# Fitting a minibinder to a DUF2508 helical surface

The site on this DUF2508 domain-containing protein from Kroppenstedtia posed a problem of mixed chemistry. Its helices exposed hydrophobic side chains among acidic and basic ones, so a binder had to cover greasy patches while accommodating the charges beside them.

Target sequence: MGLRFFSREKDCKSRFEEIRDEMNATRREWERTKEQLDHLTDPDLVDSAIYRLNSLEKRCVFLMKELKAKEAK

Starting binder sequence: SAELAREILQELLRLRRALIFTVLNGDPPEKVIAESKAALRFVRENPGKFGARDRRRVEATAAVLGEFVEVLE

A model of the two together, with the target as the first chain:
């Protein structure tokens, strides 16, 4: 062991920080997808973009439920 | 009509985005929840206003908004 530490512990995020980071990443992907949608005309591509947006937001719903479950403890 | 469907989809997407930002910023969500419930009521009360593809898009988008509202209430 000596003078050497594994710095893994300093790089660990709390679960709350992980959820916030994931929500921000999901929001950024949502913004990119929304910009694409605004320029689409093909009906199958429009459907795809809308369902992608819905999928991204379902991830946010899951993350928020996880936050609420931890608070209830 | 197609114009109505597009308007409703944009409003639903705007409201979902606004709810994400209330959570990320730590803002009280009550105003956006109230607006979201009004939009959901409109969709529920106007089922014959859309063609089949637009109806599926609107209903799927509204369902996700409803889940967001339920989690945040």
């Amino acid at each position: 062991m000596g003078l050497r530490f594994f710095s893994r512990e300093k790089d660990c995020k709390s679960r709350f920080e992980e959820i916030r980071d994931e929500m921000n990443a999901t929001r950024r992907e949502w913004e990119r997808t929304k910009e694409q949608l605004d320029h689409l005309t093909d009906p199958d591509l429009v459907d795809s973009a809308i369902y992608r947006l819905n999928s991204l937001e379902k991830r946010c719903v899951f993350l928020m439920k996880e936050l609420k479950a931890k608070e209830a403890k | 009509s197609a114009e109505l469907a597009r308007e409703i989809l944009q409003e639903l997407l705007r409201l979902r985005r606004a709810l994400i930002f209330t959570v990320l910023n730590g803002d009280p969500p009550e105003k956006v929840i109230a607006e979201s419930k009004a939009a959901l009521r409109f969709v529920r009360e106007n089922p014959g206003k859309f063609g089949a593809r637009d109806r599926r898009r609107v209903e799927a988008t509204a369902a996700v908004l409803g889940e967001f509202v339920e989690v945040l209430e």

All structures and binding outcomes here were computed from modelled complexes, not measured.

The 73-residue binder met the target through helix 1, which carried positions 9 to 24 of the interface, and helix 3, which carried 53 to 72. Each step made replacements in the best binder design so far and was compared with it.

## Step 1: leucine 13 to tyrosine, arginine 53 to glycine, arginine 57 to glutamine

Against the target, the Tyr13/Gly53/Gln57 variant was predicted to perform far worse than the starting design. The binder's Leu13 had rested on the target's Trp30, Lys34 and Leu53, and both arginines had formed salt bridges with the target's Asp47. The variant had no reliable placement, perhaps because it lost charge pairing while gaining bulk.

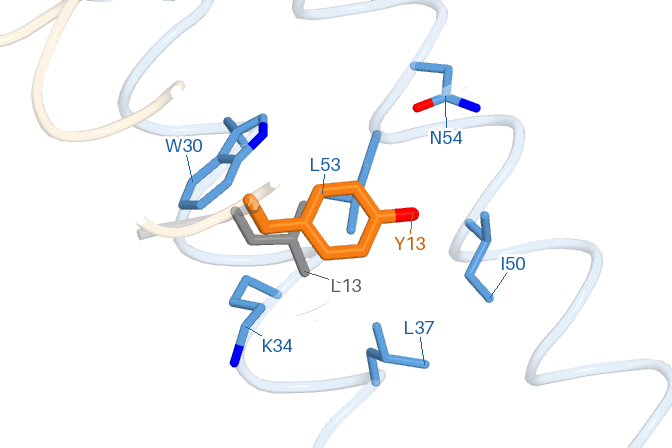
Leucine 13 to tyrosine near the target's Trp30, Lys34 and Leu53, with the old side chain gray, the new one orange and target residues blue. The close-ups each come from a single predicted structure, whose polar contacts are dashed; the discussion ignores those that don't recur across predictions.

## Step 2: leucine 13 to glutamine, leucine 24 to phenylalanine, arginine 57 to lysine

Our model estimated that Gln13, Phe24 and Lys57 together greatly diminished binding. The binder's Leu24 had lain against the target's Met23 and Asn24. Enlarging it and making position 13 polar may have disturbed both hydrophobic contacts, but no dependable pose emerged to show this.

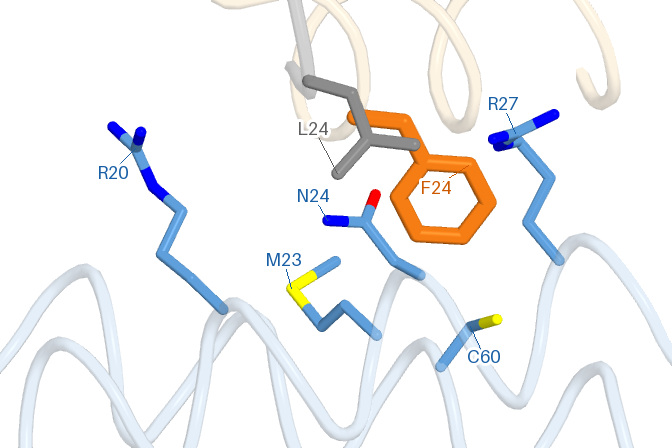
Leucine 24 to phenylalanine near the target's Met23, Asn24 and Arg27.

## Step 3: arginine 17 to glutamine, arginine 56 to phenylalanine, arginine 57 to lysine

All told, the Gln17/Phe56/Lys57 variant was expected to bind much more weakly. The binder's Gln17 still touched the target's Trp30 but lost the salt bridge to Glu31. Lys57 stayed paired with the target's Asp47, without arginine's hydrogen bond to the Pro43 backbone. Phe56 settled against the target's Tyr51, which apparently did not compensate.

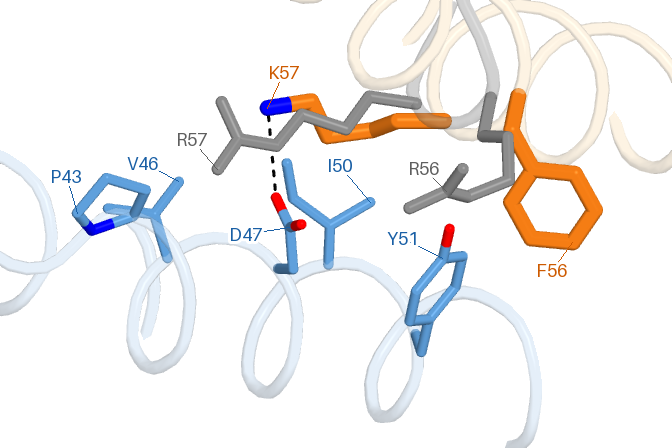
Arginine 57 to lysine and arginine 56 to phenylalanine near the target's Asp47, Ile50 and Tyr51.

## Step 4: arginine 53 to phenylalanine, arginine 57 to histidine

The Phe53/His57 variant performed far worse against the target in the prediction, and its position was uncertain. Both binder arginines had reached the target's Asp47 and Pro43 backbone, and Arg53 had also paired with Asp44. Two largely uncharged rings probably left this acidic patch without a counter-charge.

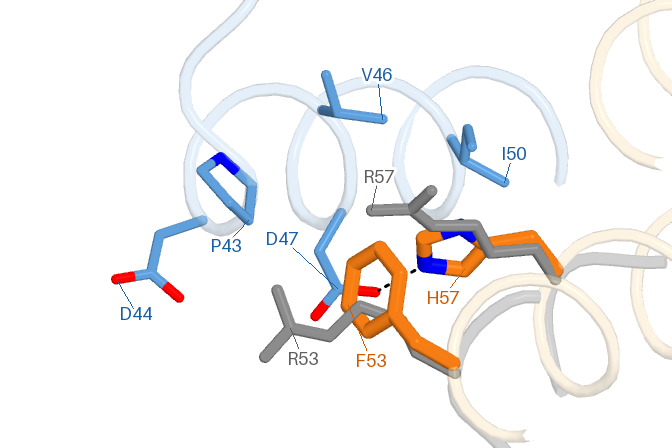
Arginine 57 to histidine and arginine 53 to phenylalanine near the target's Pro43, Asp44 and Asp47.

## Step 5: phenylalanine 21 to leucine, arginine 53 to serine

By our model's estimate, Leu21 and Ser53 diminished binding. The binder's Leu21 leaned on the target's Arg27 as phenylalanine had, while the short, neutral Ser53 made no lasting contact. The lost salt bridges to the target's Asp44 and Asp47 were the likelier cause.

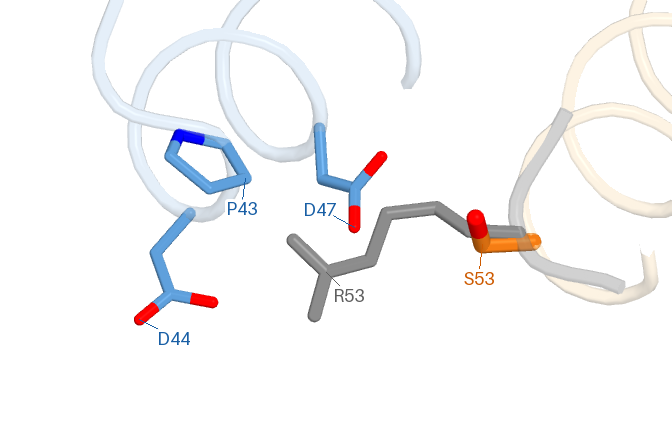
Arginine 53 to serine near the target's Pro43, Asp44 and Asp47.

## Step 6: arginine 53 to lysine, valine 64 to aspartate

Overall, the Lys53/Asp64 variant was predicted to bind much more weakly, and it found no convincing pose. The binder's Val64 had sat against the target's Asn54, Glu57 and Lys58, where aspartate risked repulsion from the glutamate. Lys53 retained a positive charge, but its effect could not be separated.

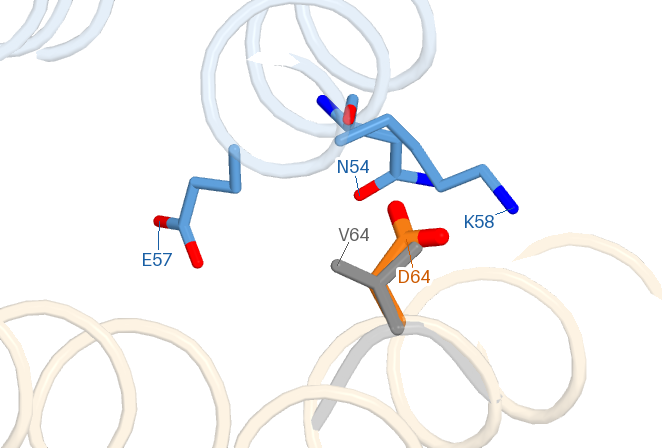
Valine 64 to aspartate near the target's Asn54, Glu57 and Lys58, with the variant laid onto the earlier pose.

## Step 7: alanine 60 to glycine, phenylalanine 68 to methionine

Against the target, the Gly60/Met68 variant was predicted to outperform the starting design, and both replacements were carried forward. The binder's Met68 kept phenylalanine's contacts with the target's Glu57 and Met64 but left Cys60 and Val61. Position 60 only grazed the target before and after, while the binder's Leu9 newly reached the target's Ile50. Slimmer side chains may have let the helices seat better.

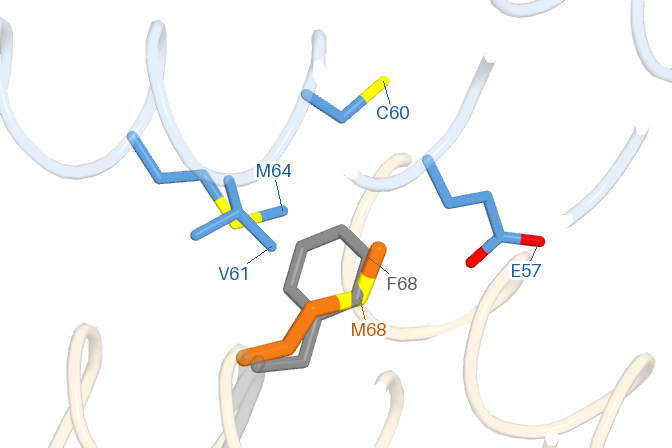
Phenylalanine 68 to methionine near the target's Glu57, Cys60, Val61 and Met64.

## Step 8: arginine 57 to leucine

Our model estimated that Leu57 sharply diminished binding. It still touched the target's Ile50 but could neither pair with Asp47 nor hydrogen-bond to the Pro43 backbone. The binder's Arg53 also lost its salt bridge to the target's Asp44. This lone replacement suggested that position 57 needed a polar group.

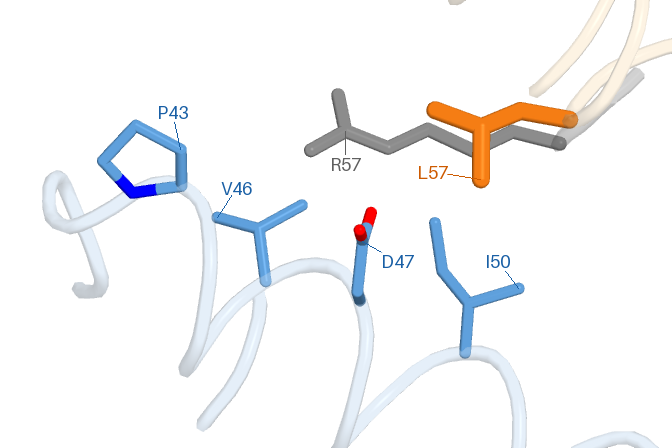
Arginine 57 to leucine near the target's Pro43, Asp47 and Ile50.

## Step 9: leucine 13 to tyrosine, valine 71 to phenylalanine

All told, the Tyr13/Phe71 variant was expected to bind much more weakly. Both rings extended their reach, Tyr13 to the target's Leu37 and Phe71 to its Lys68. However, the binder's Leu9, Ile20 and Val23 lost the target's Ile50, Arg27 and Met23, respectively, as though the bulk had propped helix 1 away.

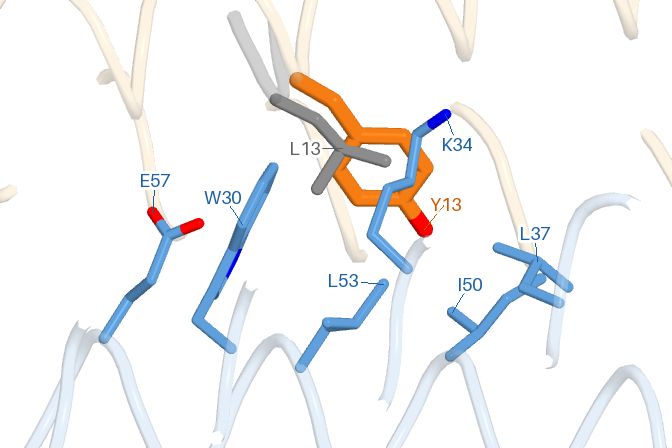
Leucine 13 to tyrosine near the target's Trp30, Lys34, Leu37 and Leu53.

## Step 10: phenylalanine 21 to asparagine

The Asn21 variant was predicted to perform better against the target, and it became the best design so far. Where phenylalanine had merely rested on the target's Arg27, asparagine formed a hydrogen bond, and its amide plausibly suited that charged group better. Nearby, the binder's Arg17 switched its salt bridge from the target's Glu31 to Glu57.

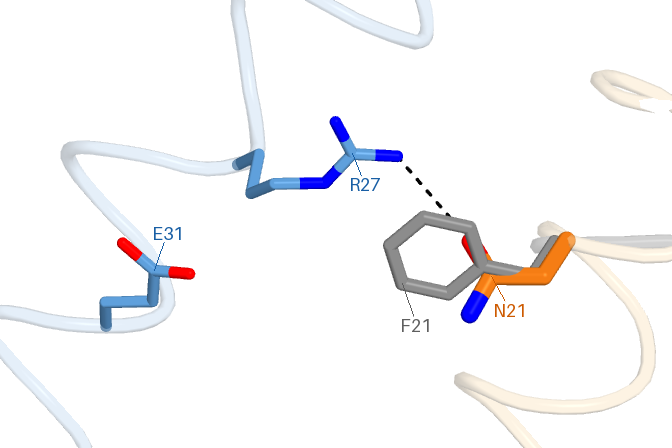
Phenylalanine 21 to asparagine near the target's Arg27 and Glu31.

## Step 11: glutamine 10 to asparagine, arginine 57 to valine

In our model's estimate, Asn10 and Val57 greatly diminished binding. The shorter Asn10 lost the hydrogen bond to the target's Lys34. The binder shifted, and Val57 lay against the target's Lys34 and Leu53, away from Asp47. Arginine's polar contacts may have helped hold the helices in register.

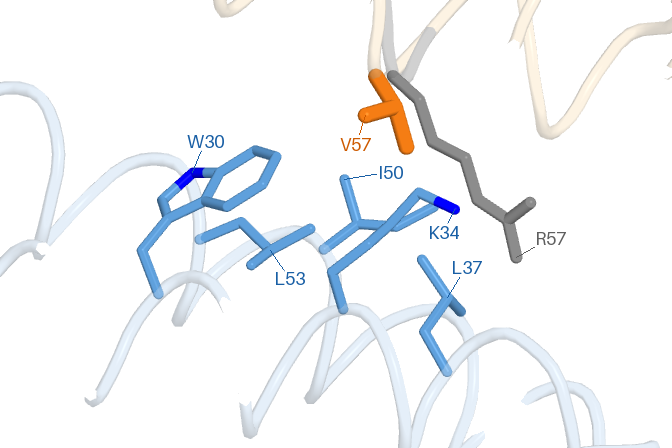
Arginine 57 to valine near the target's Lys34 and Leu53, with the old binder laid onto the new pose.

## Step 12: arginine 17 to serine, valine 64 to isoleucine, glutamate 67 to arginine

Altogether, the Ser17/Ile64/Arg67 variant was predicted to bind more weakly. The binder's Ile64 kept valine's partners, but Ser17 gave up the salt bridge to the target's Glu57. Reversing the charge at position 67 removed another, to the target's Lys58, and put arginine near its Lys65. Poorer charge matching was a plausible cause.

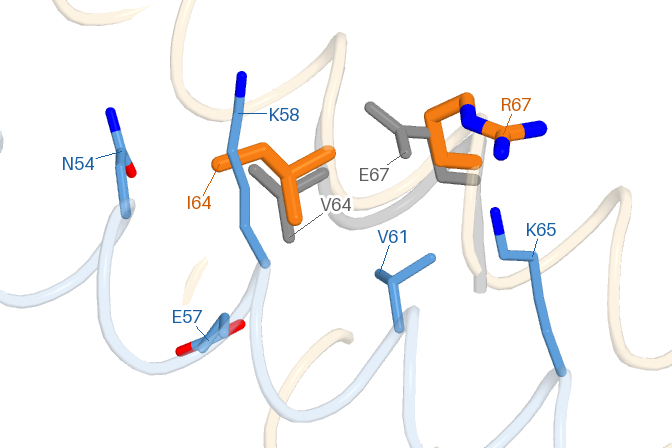
Valine 64 to isoleucine and glutamate 67 to arginine near the target's Glu57, Lys58 and Lys65.

## Step 13: arginine 57 to valine, valine 64 to glycine

Against the target, the Val57/Gly64 variant was computed to perform worse than the best design so far. The binder shifted again, taking Val57 from the acidic patch to the target's Lys34 and Leu53, while Gly64 only brushed the target's Glu57 and Val61. The recurring shift implicated the shared valine replacement.

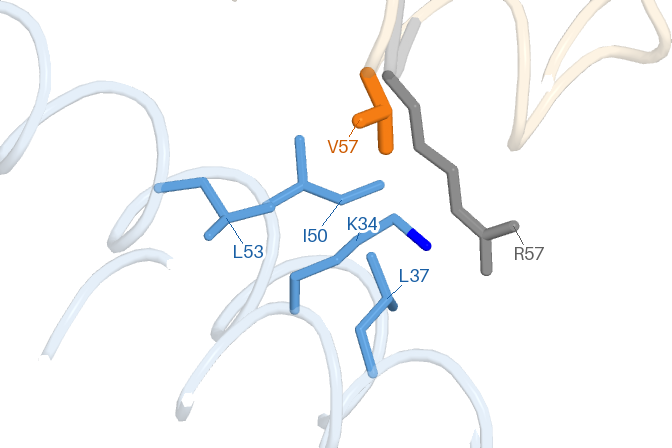
Arginine 57 to valine near the target's Lys34, Ile50 and Leu53, with the old binder laid onto the new pose.

## Step 14: arginine 16 to alanine, arginine 57 to asparagine, threonine 61 to serine

Our model estimated that Ala16, Asn57 and Ser61 boosted binding, and all three were kept. The binder's Asn57 hydrogen-bonded to the target's Asp47 in place of the salt bridge and still touched Ile50. Ala16 gave up arginine's polar bonds to the target's Leu53 backbone, Asn54 and Glu57, though it stayed against Glu57. Ser61 hydrogen-bonded to the target's Asn54, which threonine had scarcely reached. The binder's Arg17 returned to the target's Glu31. Less crowding may have helped, but no single replacement could be credited.

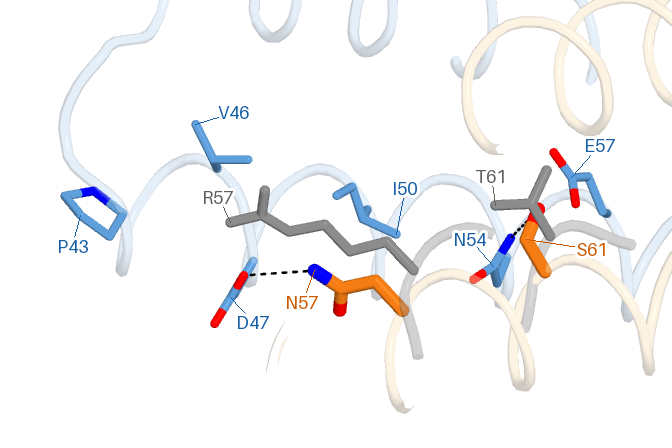
Arginine 57 to asparagine and threonine 61 to serine near the target's Asp47, Ile50 and Asn54.

## Step 15: alanine 16 to arginine, isoleucine 20 to leucine, leucine 72 to phenylalanine

All told, the Arg16/Leu20/Phe72 variant was expected to bind much more weakly. The binder's Arg16 recovered its polar bonds, while Ser61 lost its bond to the target's Asn54. Leu20 remained on the target's Arg27 and Cys60, and Phe72 on its Met64. These contacts did not explain so large a drop.

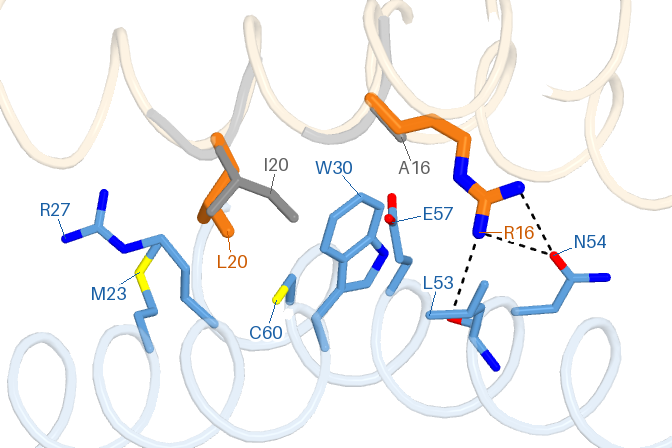
Isoleucine 20 to leucine and alanine 16 to arginine near the target's Arg27, Asn54, Glu57 and Cys60.

## Step 16: serine 61 to glutamine

The Gln61 variant was predicted to perform on par with the best design so far, so serine stayed. Glutamine preserved the hydrogen bond to the target's Asn54 and added one to Glu57. The cost of ordering and dehydrating a longer side chain may have offset that gain.

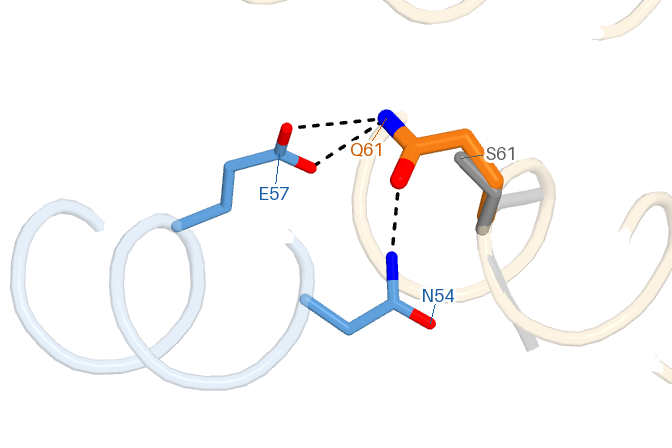
Serine 61 to glutamine near the target's Asn54 and Glu57.

## Step 17: arginine 56 to tyrosine, serine 61 to tyrosine

Our model estimated that Tyr56 and Tyr61 greatly diminished binding. The binder's Tyr61 spread over the target's Ile50, Leu53, Asn54 and Glu57 and bonded to its backbone. Tyr56 exchanged a salt bridge with the target's Asp47 for contact with Tyr51, and the binder's Arg53 lost its pairing with the target's Asp44. Broader packing apparently could not make up for those charge pairs.

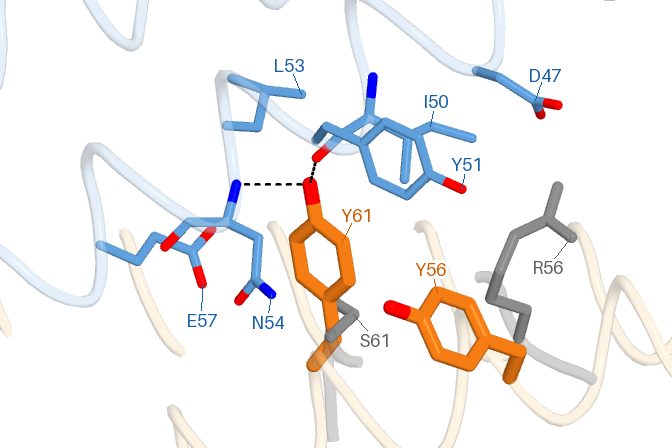
Serine 61 to tyrosine and arginine 56 to tyrosine near the target's Asp47, Ile50, Tyr51 and Asn54.

## Step 18: asparagine 57 to arginine

All told, the Arg57 variant was predicted to bind about as well, and asparagine stayed. Arginine restored the salt bridge to the target's Asp47 and the hydrogen bond to its Pro43 backbone. Either side chain therefore seemed adequate here, suggesting that the gain in step 14 came from position 16, position 61 or both.

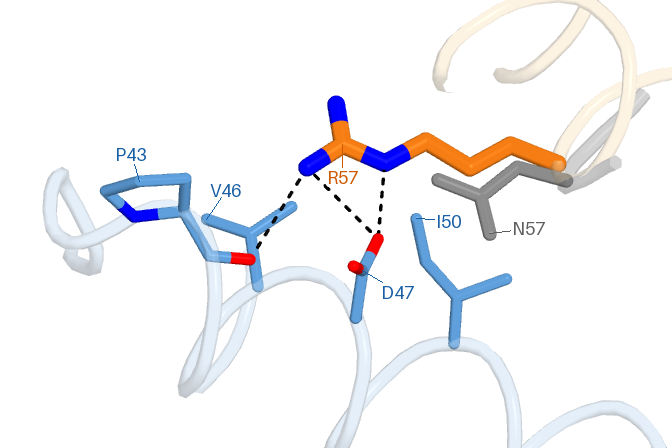
Asparagine 57 to arginine near the target's Pro43, Asp47 and Ile50.

## The resulting design

The best design overall came from step 14 and carried Ala16, Asn21, Asn57, Gly60, Ser61 and Met68. It was predicted to bind far better than the start, with a confidently modelled interface.

Final binder sequence: SAELAREILQELLRLARALINTVLNGDPPEKVIAESKAALRFVRENPGKFGARDRRNVEGSAAVLGEMVEVLE

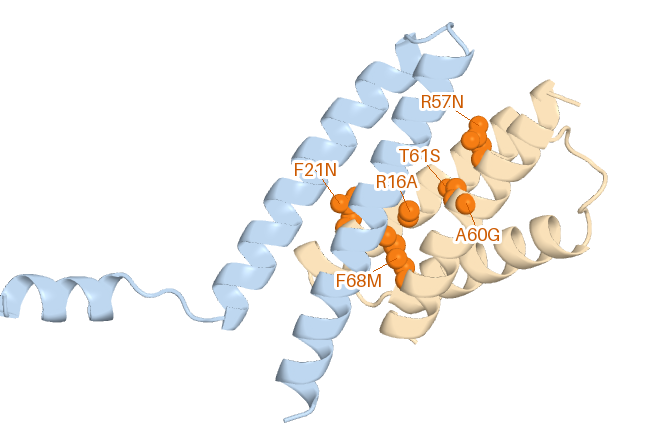
The final complex, with the target pale blue, the binder pale orange and side chains that differ from the start as orange spheres.

## What the target wanted from a binder

The predictions favored positive and polar groups facing the target's Asp44 and Asp47: arginine at binder positions 53 and 56, and asparagine or arginine at 57. They also favored binder Asn21 beside the target's Arg27, and binder Ser61 or Gln61 beside its Asn54. The binder's Gln10, Arg17 and Glu67 supplied partners for the target's Lys34, Glu31 and Lys58, respectively.

Between these, the favored designs used moderately sized hydrophobic side chains. The binder's Leu13 covered the target's Trp30 and Leu53, while Ile20, Val23, Leu24, Val64, Met68, Val71 and Leu72 lined the surface around the target's Met23, Glu57, Cys60 and Met64. Small residues at binder positions 16 and 60 accompanied predicted gains.

The predictions disfavored leucine or valine at binder position 57, added aromatic bulk, aspartate at 64 and a positive charge at 67. Apart from those at positions 21, 57 and 61, these preferences rested on combined replacements and were less certain.